# Substitutions in a minibinder against a phasin domain protein

The target is a phasin domain-containing protein from Rhodobacterales. Its binding site is almost entirely helical, a long surface of methionines and other hydrophobic side chains interrupted by polar and charged groups.

Target sequence: MSNSGKTENTASTMVDLIKTMQEAGLKSMPFQGTDWLTAMADISSEVMNFTAARLKEDVNTQQALMQAKGLVEIQHIHAEFFQKTMDDYAAETAKLMRMGQTLTPAAKDTAKDKG

The starting binder has 89 residues and three helices: SLEDEFEEISDELFEAYEEYREELEEISSSGGDSEEAVEEAREEYVEAREELLEELKSVFSRASPDEFGSAIAQFLEVEFKISMLILSL

This is the structural model for those sequences.
């Protein structure tokens, strides 16, 4: 299943990104605990909202597939869902990367030097 | 451990979706009033999903920093499994 290989790669990238942000948060916790907790709450809220939106897309697509009449309509539904899924995960990955940059020591050093 | 709680919630989310799919297949094969039955199945899944998301929020409020990223990753991986299932039909 070649399509599933692409979606798994996207998920693996997001998993690695989340683990990296977790490690960055742990390293900064003794130094700026309240800032870290606020950043993790923001990331948690973002991921929860993203997951809820994705699960809604899943339900809508499943119902459309159940009502589909023929292979051509099924292929169309799959193509749209695949594209939306790739776009959603790409956008979320970029957003999480931006949010995670506020947790890294390099980002904090840069902000402190300028402020 | 809270990591085990995150994993259990993730498994329950996947199981709730699997039950939803199975119910839709049963409705389709039985030839009943599919519009009303499909909506009821959807509502049951949405209710189960909302309950599991509420439990997840509760676990997040108790998670230690070193459990947080792994828990979020498991949650996202479950949604990916559901997405892949949909694409496989």
């Amino acid at each position: 299943m070649s399509n599933s290989g692409k979606t798994e790669n996207t998920a693996s990238t997001m998993v690695d990104l989340i683990k990296t942000m977790q490690e960055a948060g742990l390293k900064s916790m003794p130094f700026q605990g309240t800032d870290w907790l606020t950043a993790m709450a923001d990331i948690s809220s973002e991921v929860m909202n993203f997951t809820a939106a994705r699960l809604k897309e899943d339900v809508n697509t499943q119902q459309a597939l159940m009502q589909a009449k023929g292979l051509v309509e099924i292929q169309h539904i799959h193509a749209e869902f695949f594209q939306k899924t790739m776009d959603d995960y790409a956008a979320e990955t970029a957003k999480l990367m931006r949010m995670g940059q506020t947790l890294t020591p390099a980002a904090k050093d840069t902000a402190k030097d300028k402020g | 451990s809270l990591e085990d709680e995150f994993e259990e919630i993730s498994d329950e989310l996947f199981e709730a979706y699997e039950e939803y799919r199975e119910e839709l297949e049963e409705i389709s094969s039985s030839g009943g009033d599919s519009e009303e039955a499909v909506e009821e199945a959807r509502e049951e899944y949405v209710e189960a999903r909302e309950e599991l998301l509420e439990e997840l929020k509760s676990v997040f409020s108790r998670a230690s920093p070193d459990e947080f990223g792994s828990a979020i990753a498991q949650f996202l991986e479950v949604e990916f499994k559901i997405s892949m299932l949909i694409l496989s039909l």

The structures and outcomes here are all computed rather than measured, with each effect judged by comparing predicted interfaces. Every design is built on the running best and compared with it, and substitutions always refer to the binder.

## 1. F68Y + I82K

F68Y + I82K is strongly disfavored by the calculation. In binder helix 3, F68 rests against target M40 and S44, and I82 against target D58. The new design cannot be placed reliably on the target. Burying a hydroxyl or a charge may be costly, but neither substitution can be singled out.

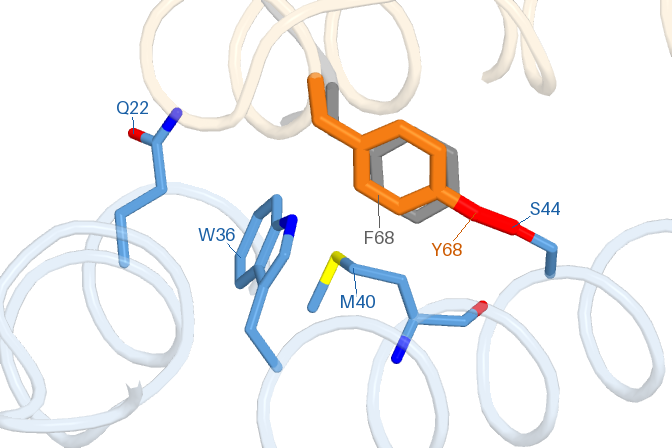
F68Y near target M40 and S44, with the old side chain gray, the new one orange and target residues blue. In every panel, a dashed line is a polar contact in that particular model; the text goes by what most predictions agree on, which may be fewer bonds.

## 2. R42S + D66G

With R42S + D66G, predicted binding is greatly reduced. R42, in binder helix 2, lies against target V59 and hydrogen-bonds to N60 and Q63. D66, in helix 3, touches target L26 and bonds to Q22 through its backbone. No dependable complex emerges, though serine is plausibly too short to replace the arginine's contacts.

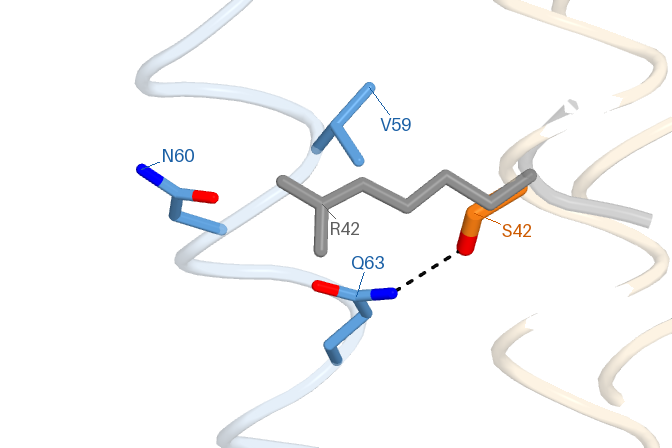
R42S beside target V59, N60 and Q63.

## 3. R21F + F80Y

The modelled interaction gets weaker with R21F + F80Y. R21, in binder helix 1, originally meets target Q62, while F80, in helix 3, sits against target A11 and Y89. One substitution removes a charge and the other adds a hydroxyl to a nonpolar contact. The resulting placement is uncertain, leaving the cause open.

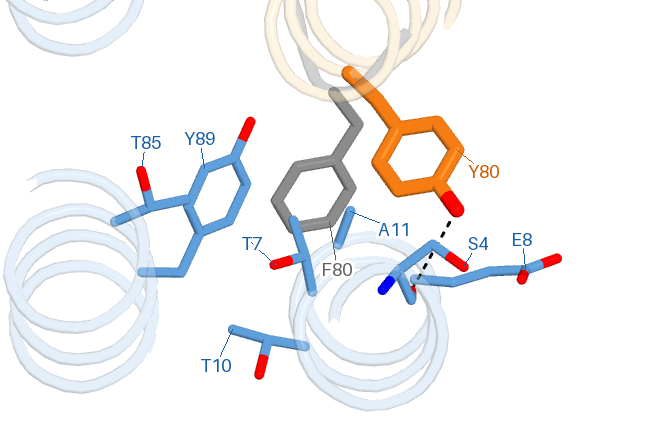
F80Y with target residues including A11, T85 and Y89.

## 4. F75H

F75H is expected to reduce affinity. The phenylalanine in binder helix 3 leans on target T51. Histidine is smaller and more polar, so it may give up useful packing in this background, but there is no trustworthy arrangement from which to read its contacts.

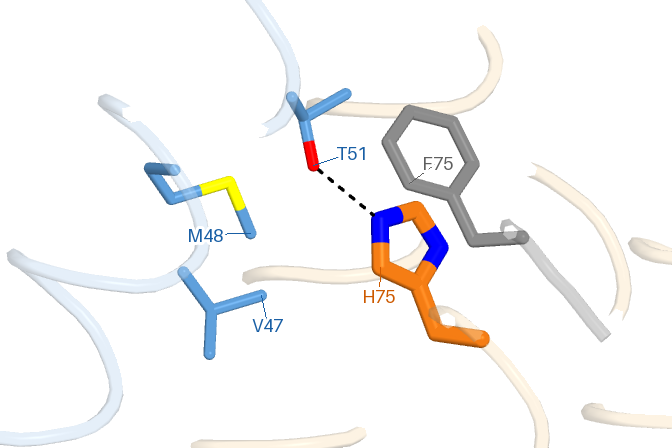
F75H beside target V47, M48 and T51.

## 5. E79V + S83W

Predicted binding falls sharply with E79V + S83W. In binder helix 3, E79 forms a salt bridge with target R54 and a hydrogen bond with Y89. Binder S83 also bonds to target R54 and touches F81. Valine cannot make those polar contacts, and tryptophan may crowd the site, although the new geometry is unresolved.

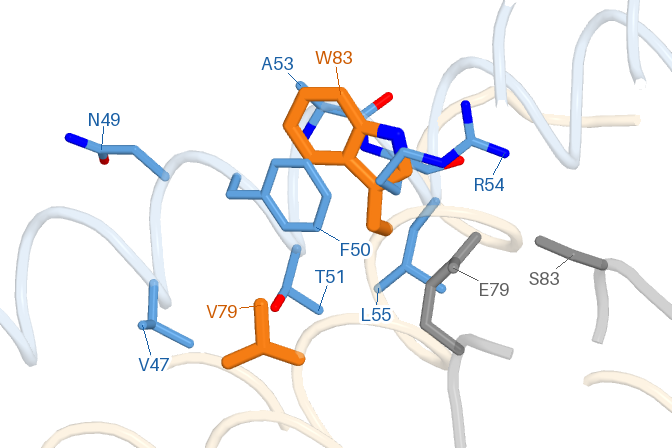
S83W and E79V laid onto the earlier design's pose, near target F50, T51, R54 and L55.

## 6. P65L + D66I

The calculation strongly disfavors P65L + D66I. At the start of binder helix 3, both original residues touch target L26 and make backbone hydrogen bonds to Q22, and the proline also meets target W36. Proline and aspartate suit the beginning of a helix, so replacing them may disturb its shape. No reliable complex is available to check this.

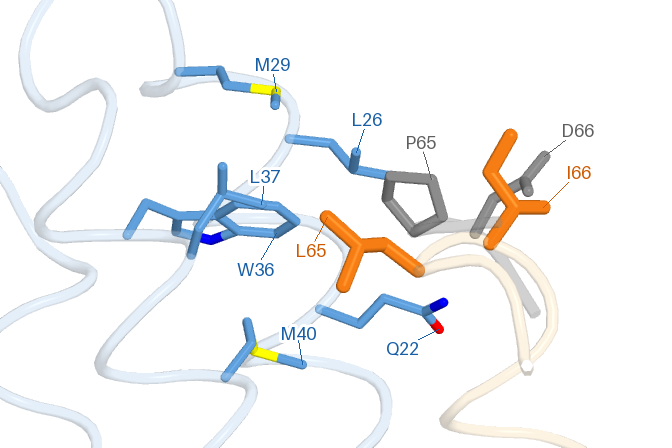
P65L and D66I laid onto the earlier design's pose, near target Q22, L26 and W36.

## 7. D66G + E79Q

D66G + E79Q leaves predicted binding essentially unchanged and is not kept. Binder G66 only grazes target K27. Binder Q79 hydrogen-bonds to target T51, giving up the salt bridge to R54 but also removing a negative charge near D58, effects that may offset each other. Glycine is tolerated here, which points toward R42S as the problem in design 2 without proving it.

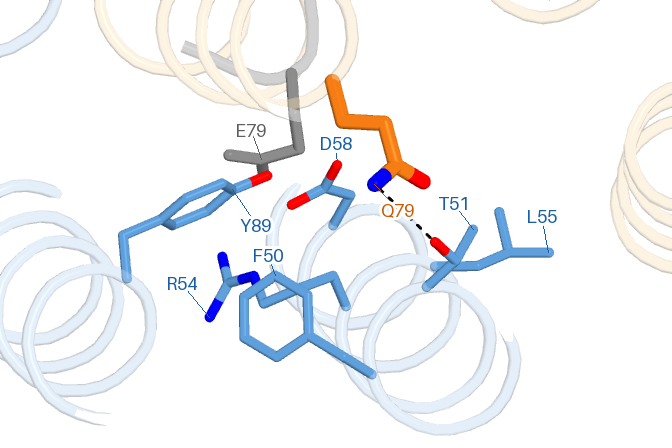
E79Q among target T51, R54, D58 and Y89.

## 8. V38I

V38I is expected to enhance affinity greatly, and this design becomes the running best. The valine in binder helix 2 scarcely reaches target Q63 and M66, whereas isoleucine settles against M66. Its extra carbon probably fills a gap beside the flexible, nonpolar methionine while preserving valine's branched shape.

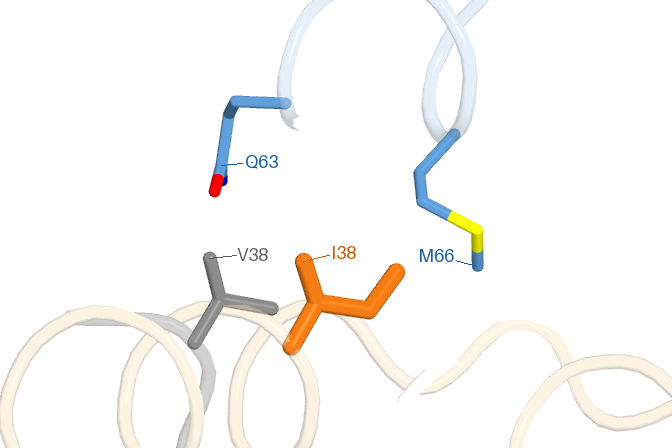
V38I next to target Q63 and M66.

## 9. S83D

S83D makes the modelled interaction much weaker. In the running best, binder S83 hydrogen-bonds to both target R54 and D58. Aspartate gains a salt bridge to target R54 and a bond to Y89, but brings its negative charge close to D58. The binder shifts, losing hydrogen bonds to target Q62 and N60. In this setting, repulsion and displacement may outweigh the new attraction.

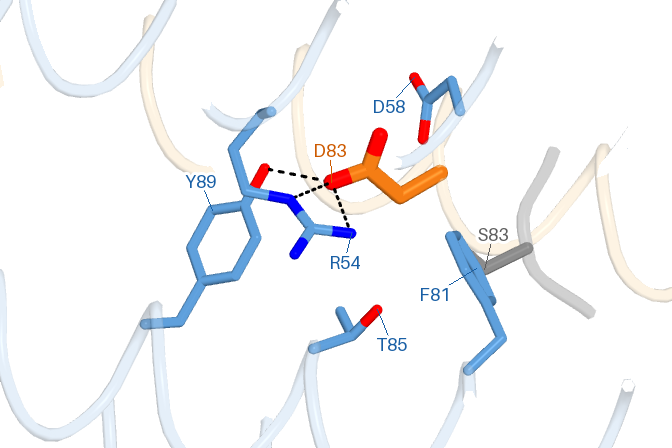
S83D with target R54, D58, F81 and Y89.

## 10. I86F + L89H

I86F + L89H is heavily disfavored by the calculation. I86, in binder helix 3, nestles among target D58, T61 and F81, and the binder's terminal L89 touches target L65. Phenylalanine could be too bulky, or histidine too polar, but the predicted placement is too uncertain to say.

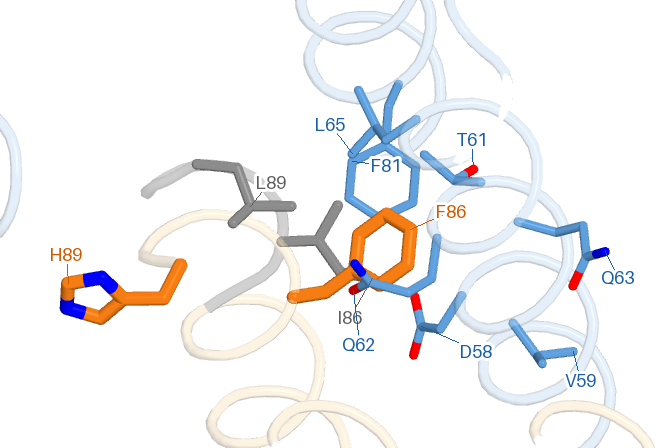
I86F and L89H laid onto the earlier design's pose, near target D58, T61, L65 and F81.

## 11. P65H + M84N

A large reduction in affinity is expected from P65H + M84N. Binder P65 contacts target W36 and L37, while M84, further along helix 3, contacts target T7. Both replacements are more polar and may weaken this packing, though the calculation gives no clear binding arrangement.

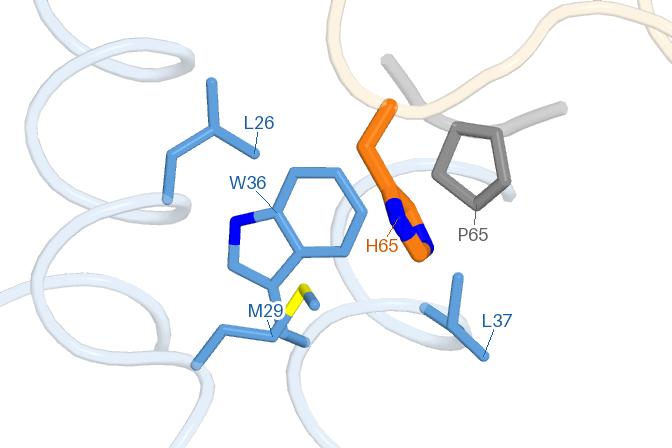
P65H near target L26, M29, W36 and L37.

## 12. F75H + L89F

Predicted binding is improved by F75H + L89F, and both join V38I in the running best. Binder H75 exchanges packing against target M48 and T51 for a hydrogen bond to T51. At the binder's tail, leucine reaches only target L65, whereas phenylalanine covers Q62, L65 and M66. The binder also shifts, adding helix 2 contacts with target M48, L55 and V59.

Since F75H alone is disfavored in design 4, the broader terminal ring is a plausible source of the gain. However, the background differs, and L89F is not isolated.

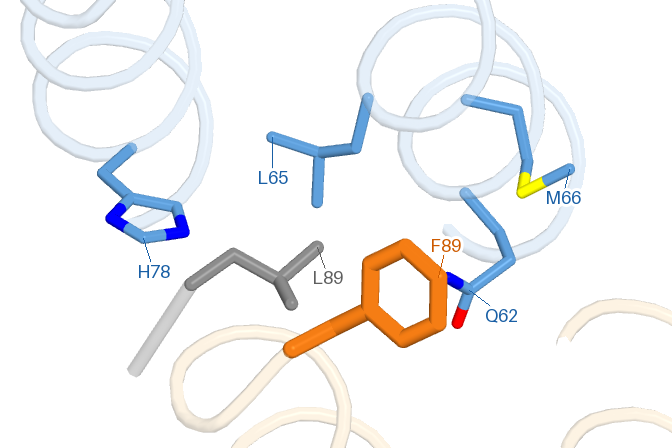
L89F beside target Q62, L65, M66 and H78.

## 13. E79F + S83D

With E79F + S83D, the modelled interaction gets far weaker. Binder F79 keeps the contact with target T51 and the backbone bond to Y89, but no longer packs against that tyrosine. Binder D83 again pairs with target R54 while approaching D58, and binder R42 again loses its bond to target N60. The resemblance to design 9 suggests that the aspartate contributes.

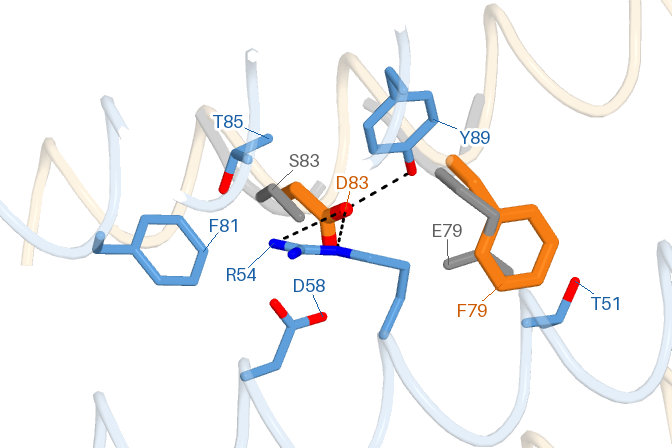
S83D and E79F among target T51, R54, D58 and Y89.

## 14. R49V

R49V greatly reduces predicted binding. Both side chains touch target L55 from binder helix 2, so the local contacts do not explain the drop. Elsewhere, some contacts form while others disappear, including those of binder F60 with target V47 and binder A73 with target I18.

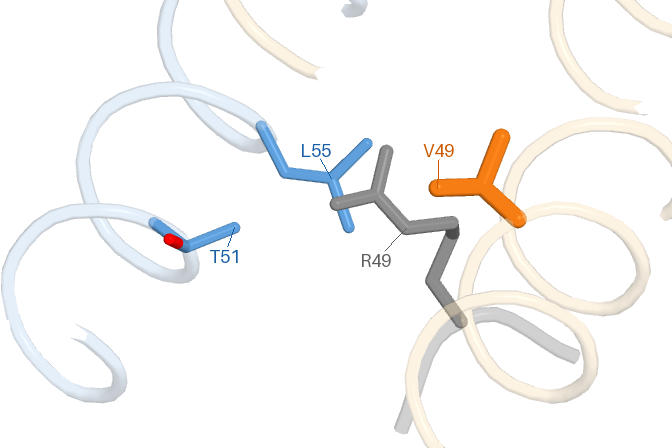
R49V next to target T51 and L55.

## 15. L76K + F89A

L76K + F89A is expected to reduce affinity substantially. L76, in binder helix 3, lies against target F50, and binder F89 spans target Q62, L65 and M66. Lysine would bring charge to a hydrophobic contact, and alanine removes the terminal ring. Either could be responsible, and the new complex is not reliably defined.

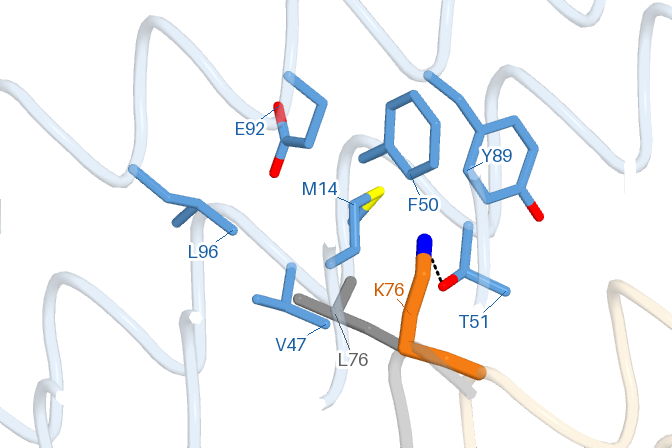
L76K with target residues including V47, F50 and Y89.

## 16. S83D + I86V

Predicted binding is about unchanged with S83D + I86V, so the running best stays. Binder D83 still sits between attraction to target R54 and repulsion from D58. Binder V86 retains the isoleucine's contacts with target D58, T61 and F81 and adds Q62. Given designs 9 and 13, the smaller neighbor may give aspartate room to adjust, although the contacts do not establish how.

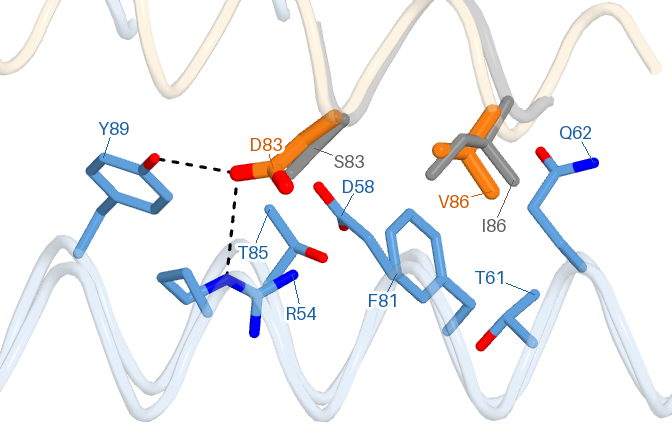
I86V and S83D near target R54, D58, T61, Q62 and F81.

## 17. K57Y + L76W

The calculation strongly disfavors K57Y + L76W. In binder helix 2, Y57 keeps the lysine's contact with target M48 and adds S44. Binder W76 extends beyond target F50 to V47, Y89, E92 and L96. Meanwhile binder F60, E79 and F80 each lose an interaction, suggesting that the larger rings gain contacts at their neighbors' expense.

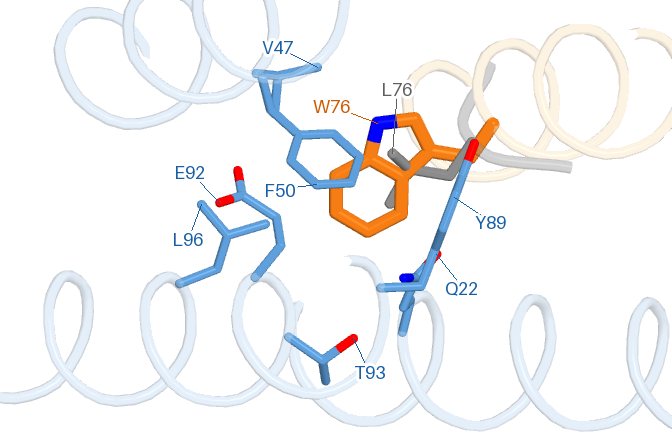
L76W among target V47, F50, Y89, E92 and L96.

## 18. I86V

I86V alone leaves the modelled interaction about as strong as before and is not carried forward. Like isoleucine, valine meets target D58, T61 and F81, so the extra carbon appears dispensable. Its role in design 16 therefore looks like accommodation of the aspartate rather than an independent gain.

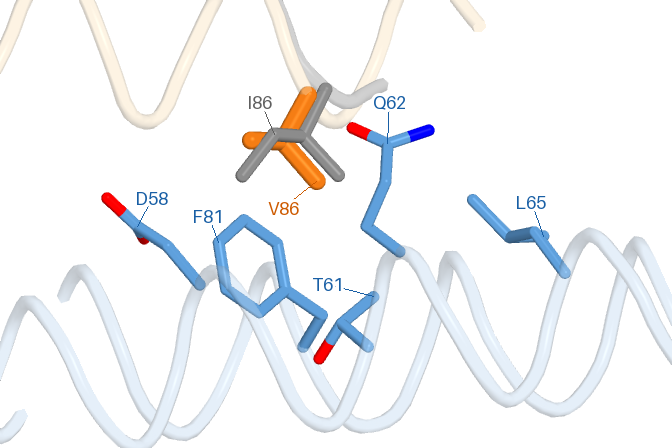
I86V beside target D58, T61 and F81.

## 19. V46T

Predicted binding is much reduced by V46T. The valine in binder helix 2 rests on target L55 and V59, whereas threonine makes no consistent target contact and the binder shifts. The two side chains are similar in shape, so the likely cause is a hydroxyl replacing a methyl against a nonpolar surface.

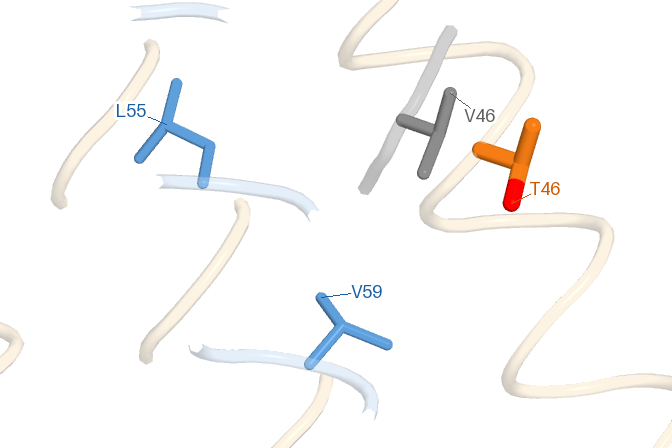
V46T next to target L55 and V59.

## What this target wants from a binder

The best overall is design 12, carrying V38I + F75H + L89F. Its interface is confidently modelled, and its predicted binding is far better than that of the starting binder.

Final sequence: SLEDEFEEISDELFEAYEEYREELEEISSSGGDSEEAIEEAREEYVEAREELLEELKSVFSRASPDEFGSAIAQHLEVEFKISMLILSF

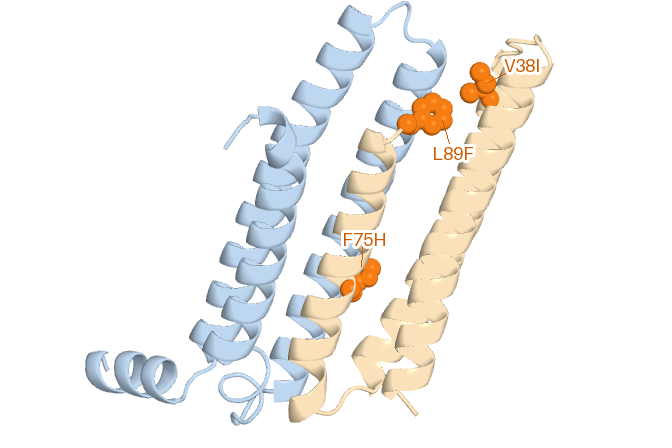
The final complex, with the target pale blue, the binder pale orange and side chains that differ from the start as orange spheres.

The predictions favor a long, closely fitted hydrophobic face on binder helices 2 and 3. The clearest evidence is for isoleucine at 38, against target M66, and nonpolar valine at 46, against target L55 and V59. Binder F60, F68, L76, F80 and L87 extend this face, and position 86 accepts isoleucine or valine. An aromatic ring at 89, over target Q62, L65 and M66, is favored in combination with histidine at 75, which bonds to target T51.

Among the binder's polar positions, the predictions favor a small hydroxyl side chain at 83, bridging target R54 and D58, and arginine over valine at 49. Paired substitutions give less direct support for keeping binder R42, which bonds to target N60 and Q63, and P65 at the start of helix 3.

The calculations argue against a polar group at binder position 46 and against aspartate at 83 unless valine accompanies it at 86. Large rings at 76, 83 or 86 and lysine at 76 also look worth avoiding, though each appears only as part of a disfavored pair.